Engineer: The target is a bacterial NAD-dependent protein deacylase: MDVPAAVLDLTRTARRVAVLTGAGMSAESGVPTFRDAQTGLWEDFDAAALATPEAWSADPAVVWAWYQWRVALARSVAPNAGHHALADWAHTVKVAIVTQNVDDLHERAGSKVLAHLHGSLFDPRCSSCDLPMELPEPPAEPVRRLEPPACGTCGGAARPGVVWFGEALPRQPWEAAVGALRVADVLLVVGTSGIVYPAAELPELAARHGVPVIEINPQDTELSPHVEAVWRTTAAVGLPGLVAASRR

The starting minibinder is: GELRYAFLNMAAFVYDFEMEYKQALKRIKELKEQGKEVPEKELKEVLKYGKRTFKFFIKALEKFLEKNELSEKERKSIKKLIEKMKKYV

Computed backbone of the complex, before any changes:
């Protein structure tokens, strides 16, 4: 038995489980790192600099091409056992998934995601009128420049549906996440170091409402001393075992 | 307001990048310990890209501090994040 007793004690009777997931969970599926995303045609760019309103303003075709390549990369990998375990768990308890990830791996595993805090690669919108736009098929081979599609309503360029560096997080997904935390029996923080103080507002909010917080992460983080239980495992290893144990 | 949500987003970018950068370096170390040679060029490129990206984050956060009226708590949090990143530069 590989599930810590403290983790089982906190989840055994939970009816409403909130789960906050981050880049570590997507990396377990093979989603490319920042360095991998910078190879090839974009090796002379900082990934963070491309993910900015400034880069968009300067050359939307370069930014659009880069994001289309990222769509292709996200499609080239598959959900892992951790993603599938959360989808399976939702058949027995209410599972509210809040993710920092911009890929669709949770959805592809069969989960309904409550909130994408940083938006999604798969939900482009008009840069002028904000209407949702269809995501075109990315080129078969990556290209350095690709003109964004024009909005059928106003003629504005399609932009990636992600939140760029320096943009405010969208209010509706954040408020949905807060609402789920206030009624949750437990919060699992899975595969992210981006939750660490001062950006740890969601785990801190959960704690203020009396919701125990469990960290599932193979590495210690600055959040680790402040949670009710720490489980040093990956999502793909730990979550299937936890879900199986919860069904006994 | 909106400044709080912009800072939360910038912090998330920094923490995500730090995690991925550390994992890349850890993988290189593991390959060396397994007796596999990682080309010295690959290590130099990972270090170069990491330092460049942390410098970008530092500059952006310093500009954010200068351009905005922030509470003392917000200023302290941003400065702490900057100091964290300077360790990688």
């Amino acid at each position: 038995m590989d599930v810590p007793a403290a983790v089982l004690d906190l989840t055994r009777t939970a009816r409403r489980v909130a789960v906050l997931t981050g880049a570590g969970m997507s990396a377990e599926s093979g989603v490319p790192t920042f360095r991998d995303a910078q190879t090839g045609l974009w090796e002379d760019f900082d990934a963070a600099a491309l993910a900015t309103p400034e880069a968009w303003s300067a050359d939307p075709a370069v930014v659009w091409a880069w994001y289309q390549w990222r769509v292709a990369l996200a499609r080239s990998v598959a959900p892992n056992a951790g993603h599938h375990a959360l989808a399976d768990w939702a058949h027995t308890v209410k599972v509210a998934i809040v993710t920092q990830n911009v890929d669709d791996l949770h959805e592809r595993a069969g989960s309904k995601v409550l909130a994408h805090l940083h938006g999604s690669l798969f939900d482009p919108r008009c840069s002028s009128c904000d209407l949702p736009m269809e995501l075109p098929e990315p080129p078969a081979e990556p290209v350095r420049r690709l003109e964004p599609p024009a909005c059928g309503t106003c003629g504005g360029a399609a932009r990636p549906g992600v939140v760029w560096f320096g943009e405010a997080l969208p209010r509706q997904p954040w408020e949905a996440a807060v609402g789920a935390l206030r009624v949750a029996d437990v919060l699992l923080v899975v595969g992210t170091s981006g939750i660490v103080y001062p950006a740890a507002e969601l785990p801190e909010l959960a704690a203020r409402h009396g919701v125990p917080v469990i960290e599932i992460n193979p590495q210690d983080t600055e959040l680790s001393p402040h949670v009710e239980a720490v489980w040093r495992t990956t999502a793909a290893v730990g979550l299937p075992g936890l879900v199986a144990a919860s069904r006994r | 307001g909106e400044l709080r949500y912009a800072f939360l987003n910038m912090a998330a970018f920094v923490y995500d990048f730090e995690m991925e950068y550390k994992q890349a370096l850890k993988r290189i170390k593991e390959l060396k310990e397994q007796g596999k040679e990682v080309p010295e060029k690959e290590l130099k490129e990972v270090l170069k890209y990491g330092k460049r990206t942390f410098k970008f984050f530092i500059k952006a956060l310093e500009k954010f501090l200068e351009k905005n009226e922030l509470s003392e708590k917000e200023r302290k949090s941003i400065k702490k994040l900057i100091e964290k990143m300077k360790k990688y530069v």

Analyst: None of these binders has been made or tested, so every structure and binding effect is a prediction.

Engineer: With the starting design as the template, how do you rate N9P for the first trial?

Analyst: Harmful, most likely. N9, in the binder's first helix, hydrogen-bonds to the backbone of target W164 and E167 and rests against L169. Proline cannot donate those bonds and only grazes target H118 and V163. Binder Y5 also loses its backbone bond to L169. New contacts form elsewhere but apparently don't compensate, so N9 stays.

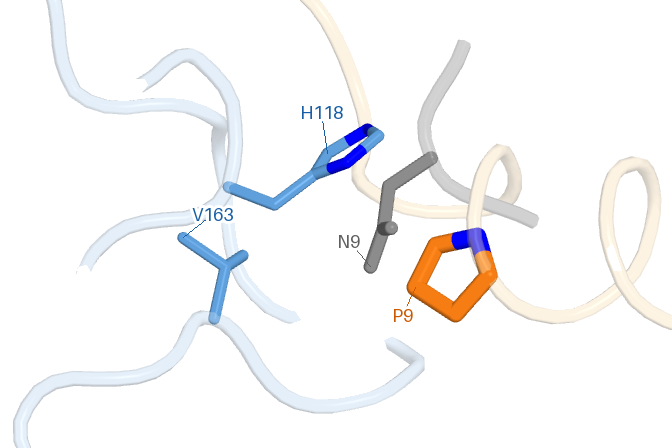
N9P near target H118 and V163, with the old binder laid onto the new pose, the old side chain gray, the new one orange and target residues blue. In every panel, a dashed line is a polar contact in that particular model; the text counts only contacts that most of the models share.

Engineer: What does Q23H do to complex formation?

Analyst: It is predicted to leave it about the same. Q23, further along the first helix, has no steady partner. Histidine hydrogen-bonds to target Q219 and binder M19 meets target S193, but binder F17 leaves target F34. The changes may offset each other, and the template stands.

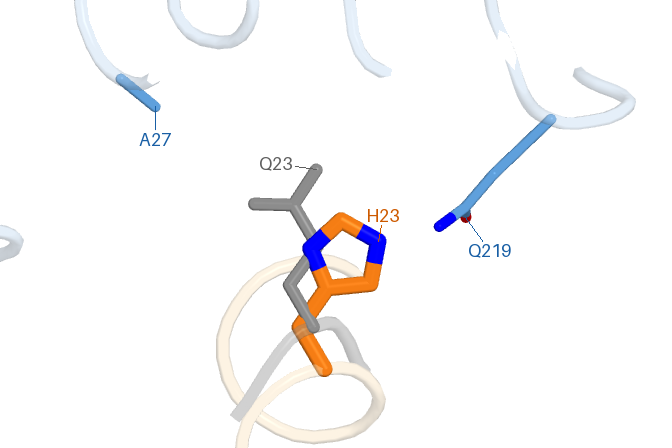
Q23H with target A27 and Q219.

Engineer: Does N9P/M19T make the binder less effective?

Analyst: Yes, far less effective by prediction. Binder N9 loses its bond-donating amide again, and M19, which brushed target A23, G24 and G191, becomes a branched residue less suited to a helix. No reliable pose emerges. Since N9P alone costs less, M19T probably adds to the damage, and neither is kept.

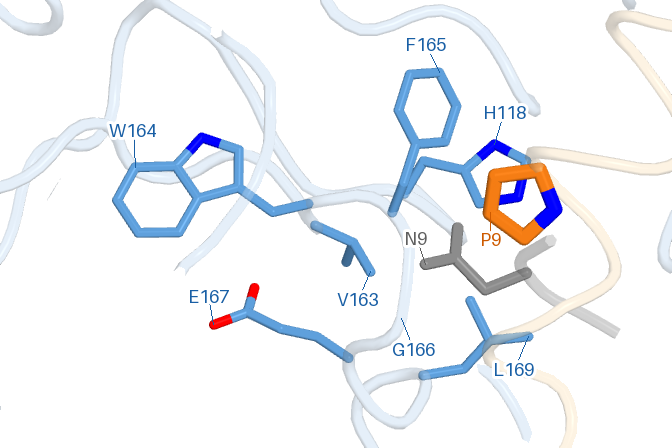
N9P with target H118, V163 through E167, and L169.

Engineer: Would a V46F variant lose grip on the target?

Analyst: Yes, its modelled grip loosens. Valine and phenylalanine both lie against target R35 from the binder's second helix. With the ring, however, binder Y5 loses target A168, L169 and R171. The extra bulk may shift how the binder sits, despite some new contacts elsewhere. We keep valine.

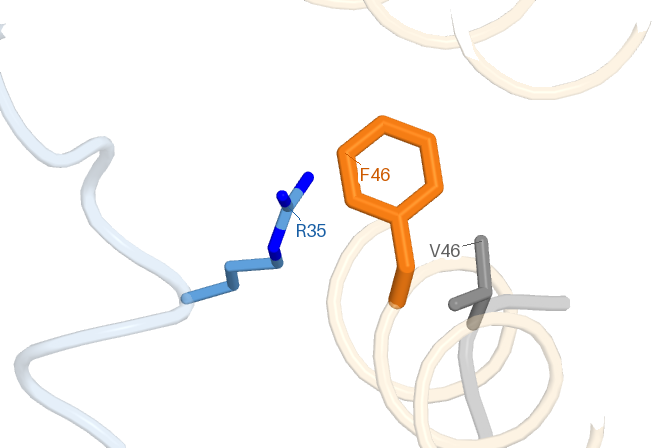
V46F with target R35.

Engineer: What happens to binding if we go with Q23V?

Analyst: Very little is expected to change. Valine leans on target Q219, where glutamine had no lasting contact. Neither this nonpolar contact nor histidine's hydrogen bond pays off, suggesting that binder position 23 contributes little. Q23 remains.

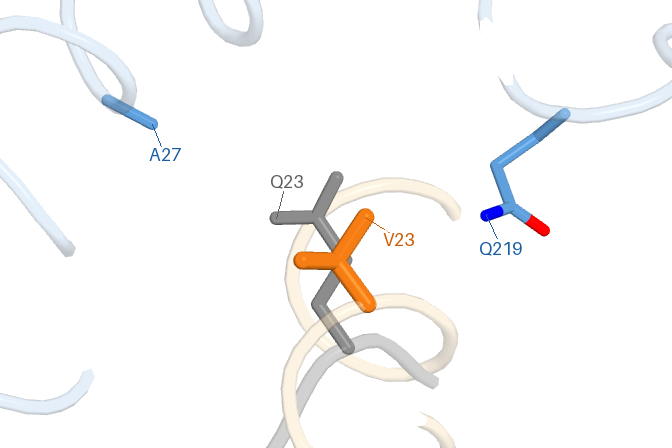
Q23V with target A27 and Q219.

Engineer: How would you rate F13K/I78V?

Analyst: Beneficial, most likely. F13, in the first helix, sat against target A51, W164 and F165. Lysine keeps F165 contact and adds a hydrogen bond to the backbone of target V163, while binder V14 also settles onto F165. A long carbon chain with a charged tip plausibly suits a loop offering both a ring and backbone oxygens.

Position 78, in the binder's third helix, has no steady target contact either way. That points toward F13K, but neither mutation is isolated. Both enter the template.

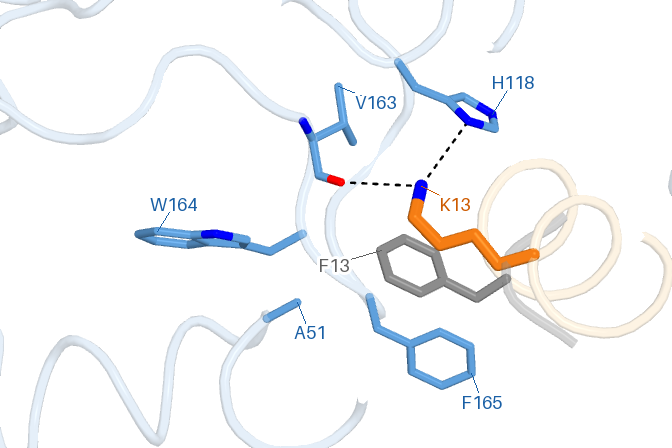
F13K with target A51, H118, V163, W164 and F165.

Engineer: What is the outlook for complex formation with E42N?

Analyst: It is predicted to be essentially unaffected. In this template, E42 on the second helix lies against target R35 and forms a salt bridge with it. Neutral asparagine gives that up, while binder D16 gains hydrogen bonds to target Q100 and the S193 backbone. The bridge seems dispensable, but with no overall gain, E42 stays.

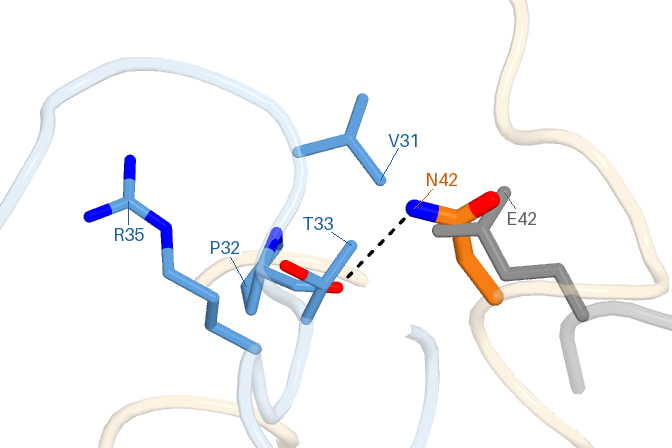
E42N with target V31, P32, T33 and R35.

Engineer: Is the binder less effective with D16Q/E42R?

Analyst: Yes, it is predicted to be much less effective, with no dependable pose. Binder D16, in the first helix, lightly touched target Q100, T192 and S193, and glutamine is longer and uncharged. E42R puts a positive charge where the binder paired with target R35. Crowding or repulsion could be responsible, and this trial can't separate them. Both are dropped.

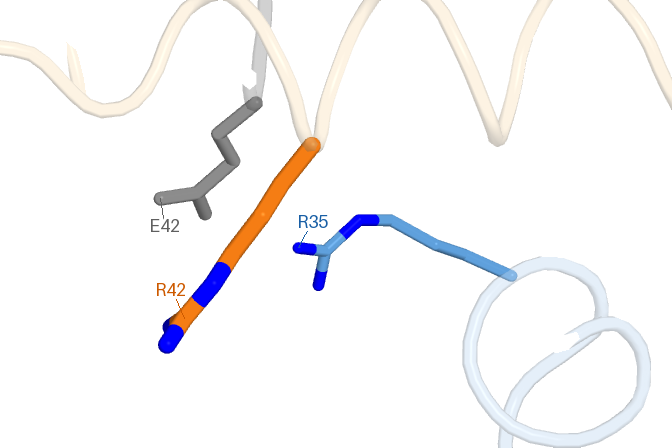
E42R with target R35, the variant laid onto the earlier design's pose.

Engineer: Would D16G loosen the binder's grip?

Analyst: No, the computed grip stays about the same. Glycine gives up aspartate's faint contacts with target Q100, T192 and S193, and binder V46 picks up target F34. The aspartate apparently supplies little in this template, though removing it earns nothing, so it remains.

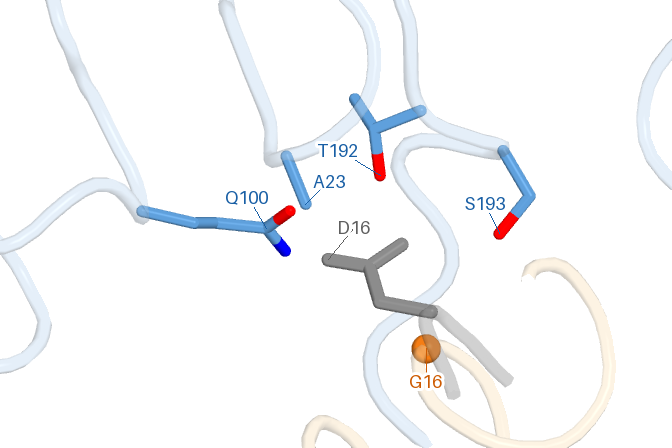
D16G with target A23, Q100, T192 and S193.

Engineer: And if we go with L8F/E42D?

Analyst: Predicted binding is roughly unchanged. L8, in the first helix, contacts target W174 and E201, and phenylalanine extends that to Y197 and P198. The shorter acid at binder position 42 hardly reaches target R35 and loses the salt bridge. Binder V46 meets R35, and binder T53 bonds to target D46. The effects could be small or cancel out, and the template holds.

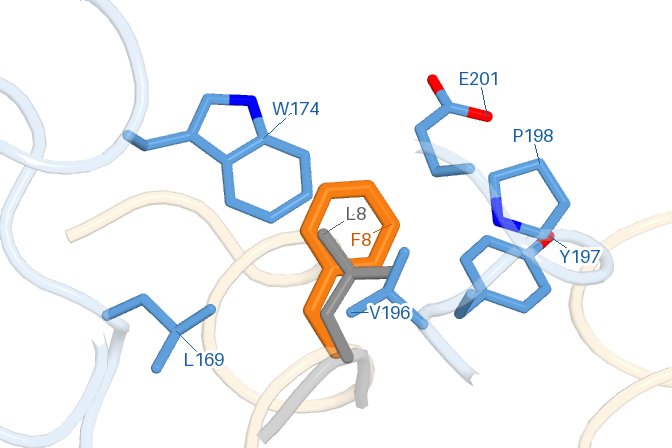
L8F with target L169, W174, V196, Y197, P198 and E201.

Engineer: How does D16E rate as a modification?

Analyst: Very harmful, most likely. Glutamate presses on target A23, whereas aspartate skimmed Q100, T192 and S193. Binder Y5 loses its backbone bond to target L169, and binder V14 comes off target F165. With glycine tolerated and glutamine part of another large loss, I infer that a longer side chain here displaces the helix. D16 stays.

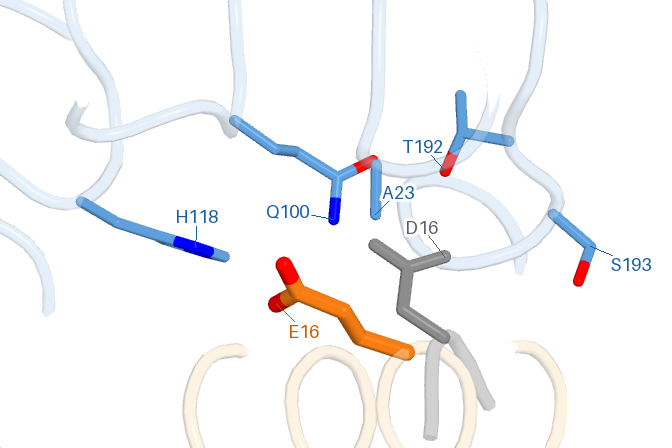
D16E with target A23, Q100, H118, T192 and S193.

Engineer: What do you predict for complex formation with V14A?

Analyst: It should be about as favourable as before. Alanine is too short to keep valine's contact with target F165, while binder D16 gains a bond to the target S193 backbone. Other binder residues also cover F165, which may make this contact expendable. The template keeps V14.

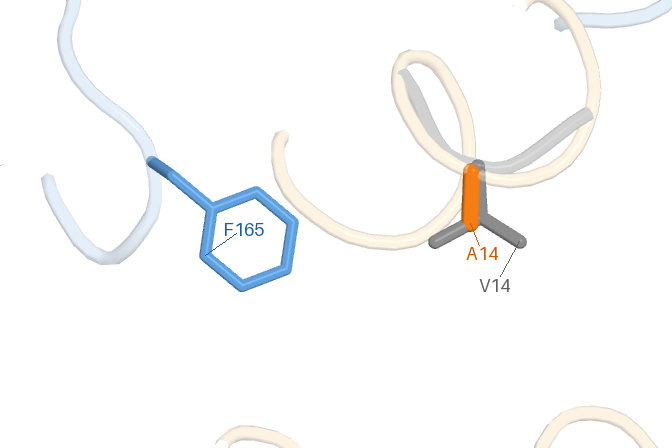
V14A with target F165.

Engineer: Does F17S make the binder less effective?

Analyst: No, it is predicted to be about equally effective. The first helix's F17 rests against target F34, which serine scarcely reaches, and binder V46 gains contact with target R35. This aromatic pairing seems to carry little weight. The mutation isn't adopted.

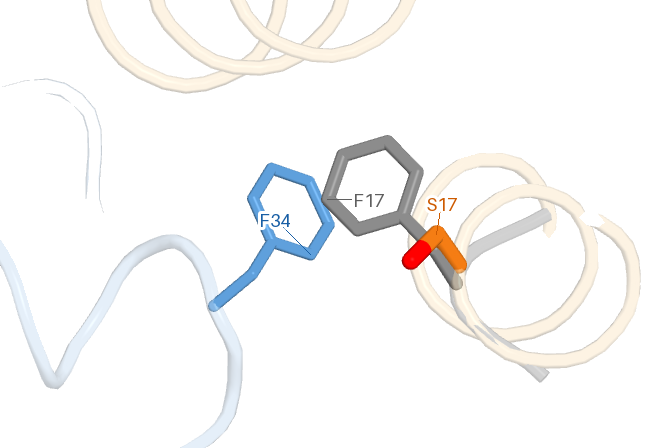
F17S with target F34.

Engineer: If Y5I/Q23H were made, would it lose grip?

Analyst: Yes, the modelled grip loosens sharply. Y5, near the start of the first helix, spans target A168, L169, R171 and W174 and makes a backbone bond to L169. Isoleucine holds none of these, and binder L8 and V14 lose target W174 and F165, respectively. Histidine at 23 trades a slight touch on target Q219 for contact with A27.

Q23H was neutral on the earlier template, so losing the broad tyrosine ring is the likelier cause. We keep neither.

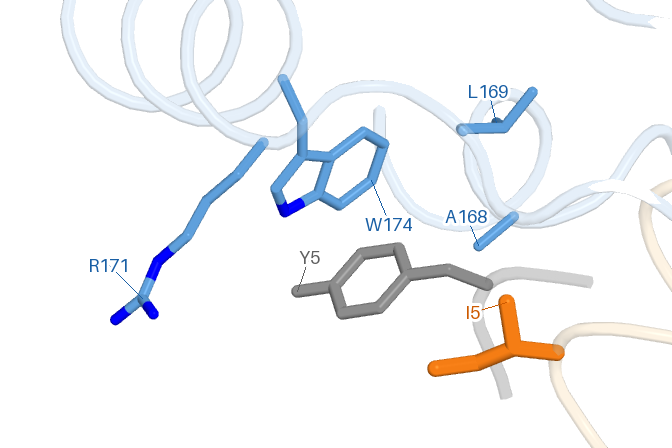
Y5I with target A168, L169, R171 and W174.

Engineer: What happens to binding with A12I?

Analyst: It is predicted to get much weaker. A12, in the first helix, just reaches target Q100 and H118. Isoleucine pushes against Q100 and its backbone bonds to target S193, while binder Y49 loses target F34. A bulky nonpolar group probably fits poorly against these polar residues. The template is unchanged.

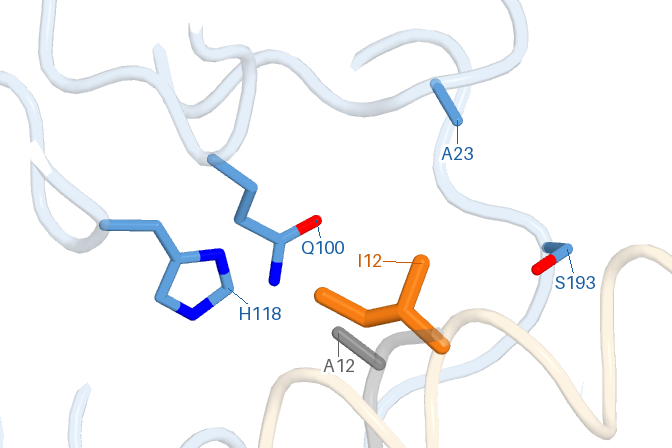
A12I with target A23, Q100, H118 and S193, the old binder laid onto the new pose.

Engineer: How do you rate A12S?

Analyst: Beneficial, most likely. Serine turns alanine's marginal contacts into hydrogen bonds with target Q100 and H118, and binder D16 now bonds to Q100 too. Taken with isoleucine, this suggests a tight polar site with room for a hydroxyl but little more. A12S joins the template.

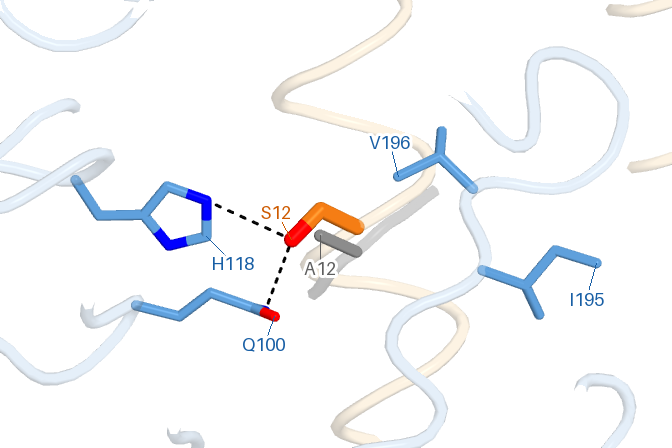
A12S with target Q100, H118, I195 and V196.

Engineer: How does N9D/A11D affect complex formation?

Analyst: It is predicted to be strongly disfavoured. Binder N9's bonds to the target W164 and E167 backbone vanish, plausibly because aspartate lacks the amide's donor hydrogens. Binder A11 only brushed target V196 and Y197, whereas D11 bonds to S193 and contacts V196. The pose shifts, costing binder Y5 its bond to target L169, binder L8 its contact with target W174, and binder Y15 its contact with target E222. Either mutation could contribute, and both are discarded.

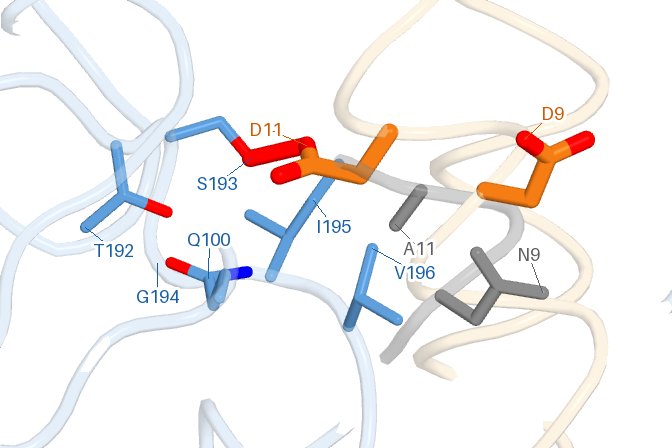
N9D/A11D with target Q100 and T192 through V196, the old binder laid onto the new pose.

Engineer: Does R52S/L81G leave the binder less effective?

Analyst: Yes, far less effective by prediction. R52, in the second helix, hydrogen-bonds to target Q38 and the F45 backbone and lies against D46. Serine retains only a faint touch on D46. Binder V14 and D16 also lose target F165 and Q100, respectively. Position 81 has no steady target contact before or after, but glycine could destabilize the binder's third helix, so the cause is unresolved. Neither is carried forward.

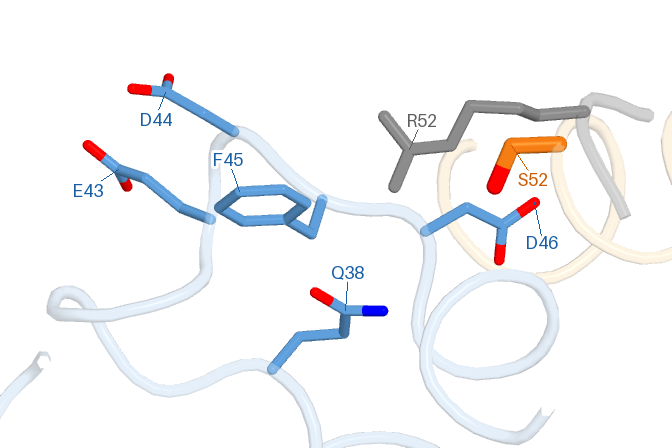
R52S with target Q38, E43, D44, F45 and D46.

Engineer: Which design is best overall?

Analyst: The one carrying A12S/F13K/I78V, which has a confidently modelled interface and is predicted to bind far better than the start: GELRYAFLNMASKVYDFEMEYKQALKRIKELKEQGKEVPEKELKEVLKYGKRTFKFFIKALEKFLEKNELSEKERKSVKKLIEKMKKYV

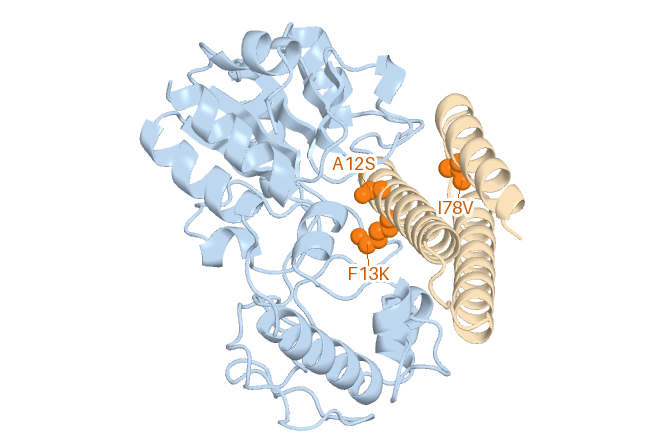
The final complex, with the target pale blue, the binder pale orange and side chains that differ from the start as orange spheres.

Engineer: So what does this target want from a binder?

Analyst: The predictions favour a first helix that bonds to the target's loops. That means a broad aromatic at binder position 5 against target A168, L169, R171 and W174, asparagine at 9 for the W164 and E167 backbone, and a small hydroxyl at 12 for Q100 and H118. Lysine at 13 reaches target V163 and F165, though its benefit appears only alongside I78V.

Binder M10, F56, F57 and A60 also cover target F165, and binder K84 pairs with target E222, but these positions are unvaried. Arginine at 52 looks worth keeping for target Q38, F45 and D46, although its role isn't isolated. Binder positions 14, 17 and 23 tolerate the changes tried, and the salt bridge from 42 appears optional.

The predictions argue against proline at 9, bulk at 12 or 46, and lengthening the side chain at 16. Acids at 9 and 11, threonine at 19, arginine at 42 and glycine at 81 are suspect only from paired mutations. Above all, they favour preserving the contacts of Y5 and N9, whose loss recurs among the designs expected to bind more weakly.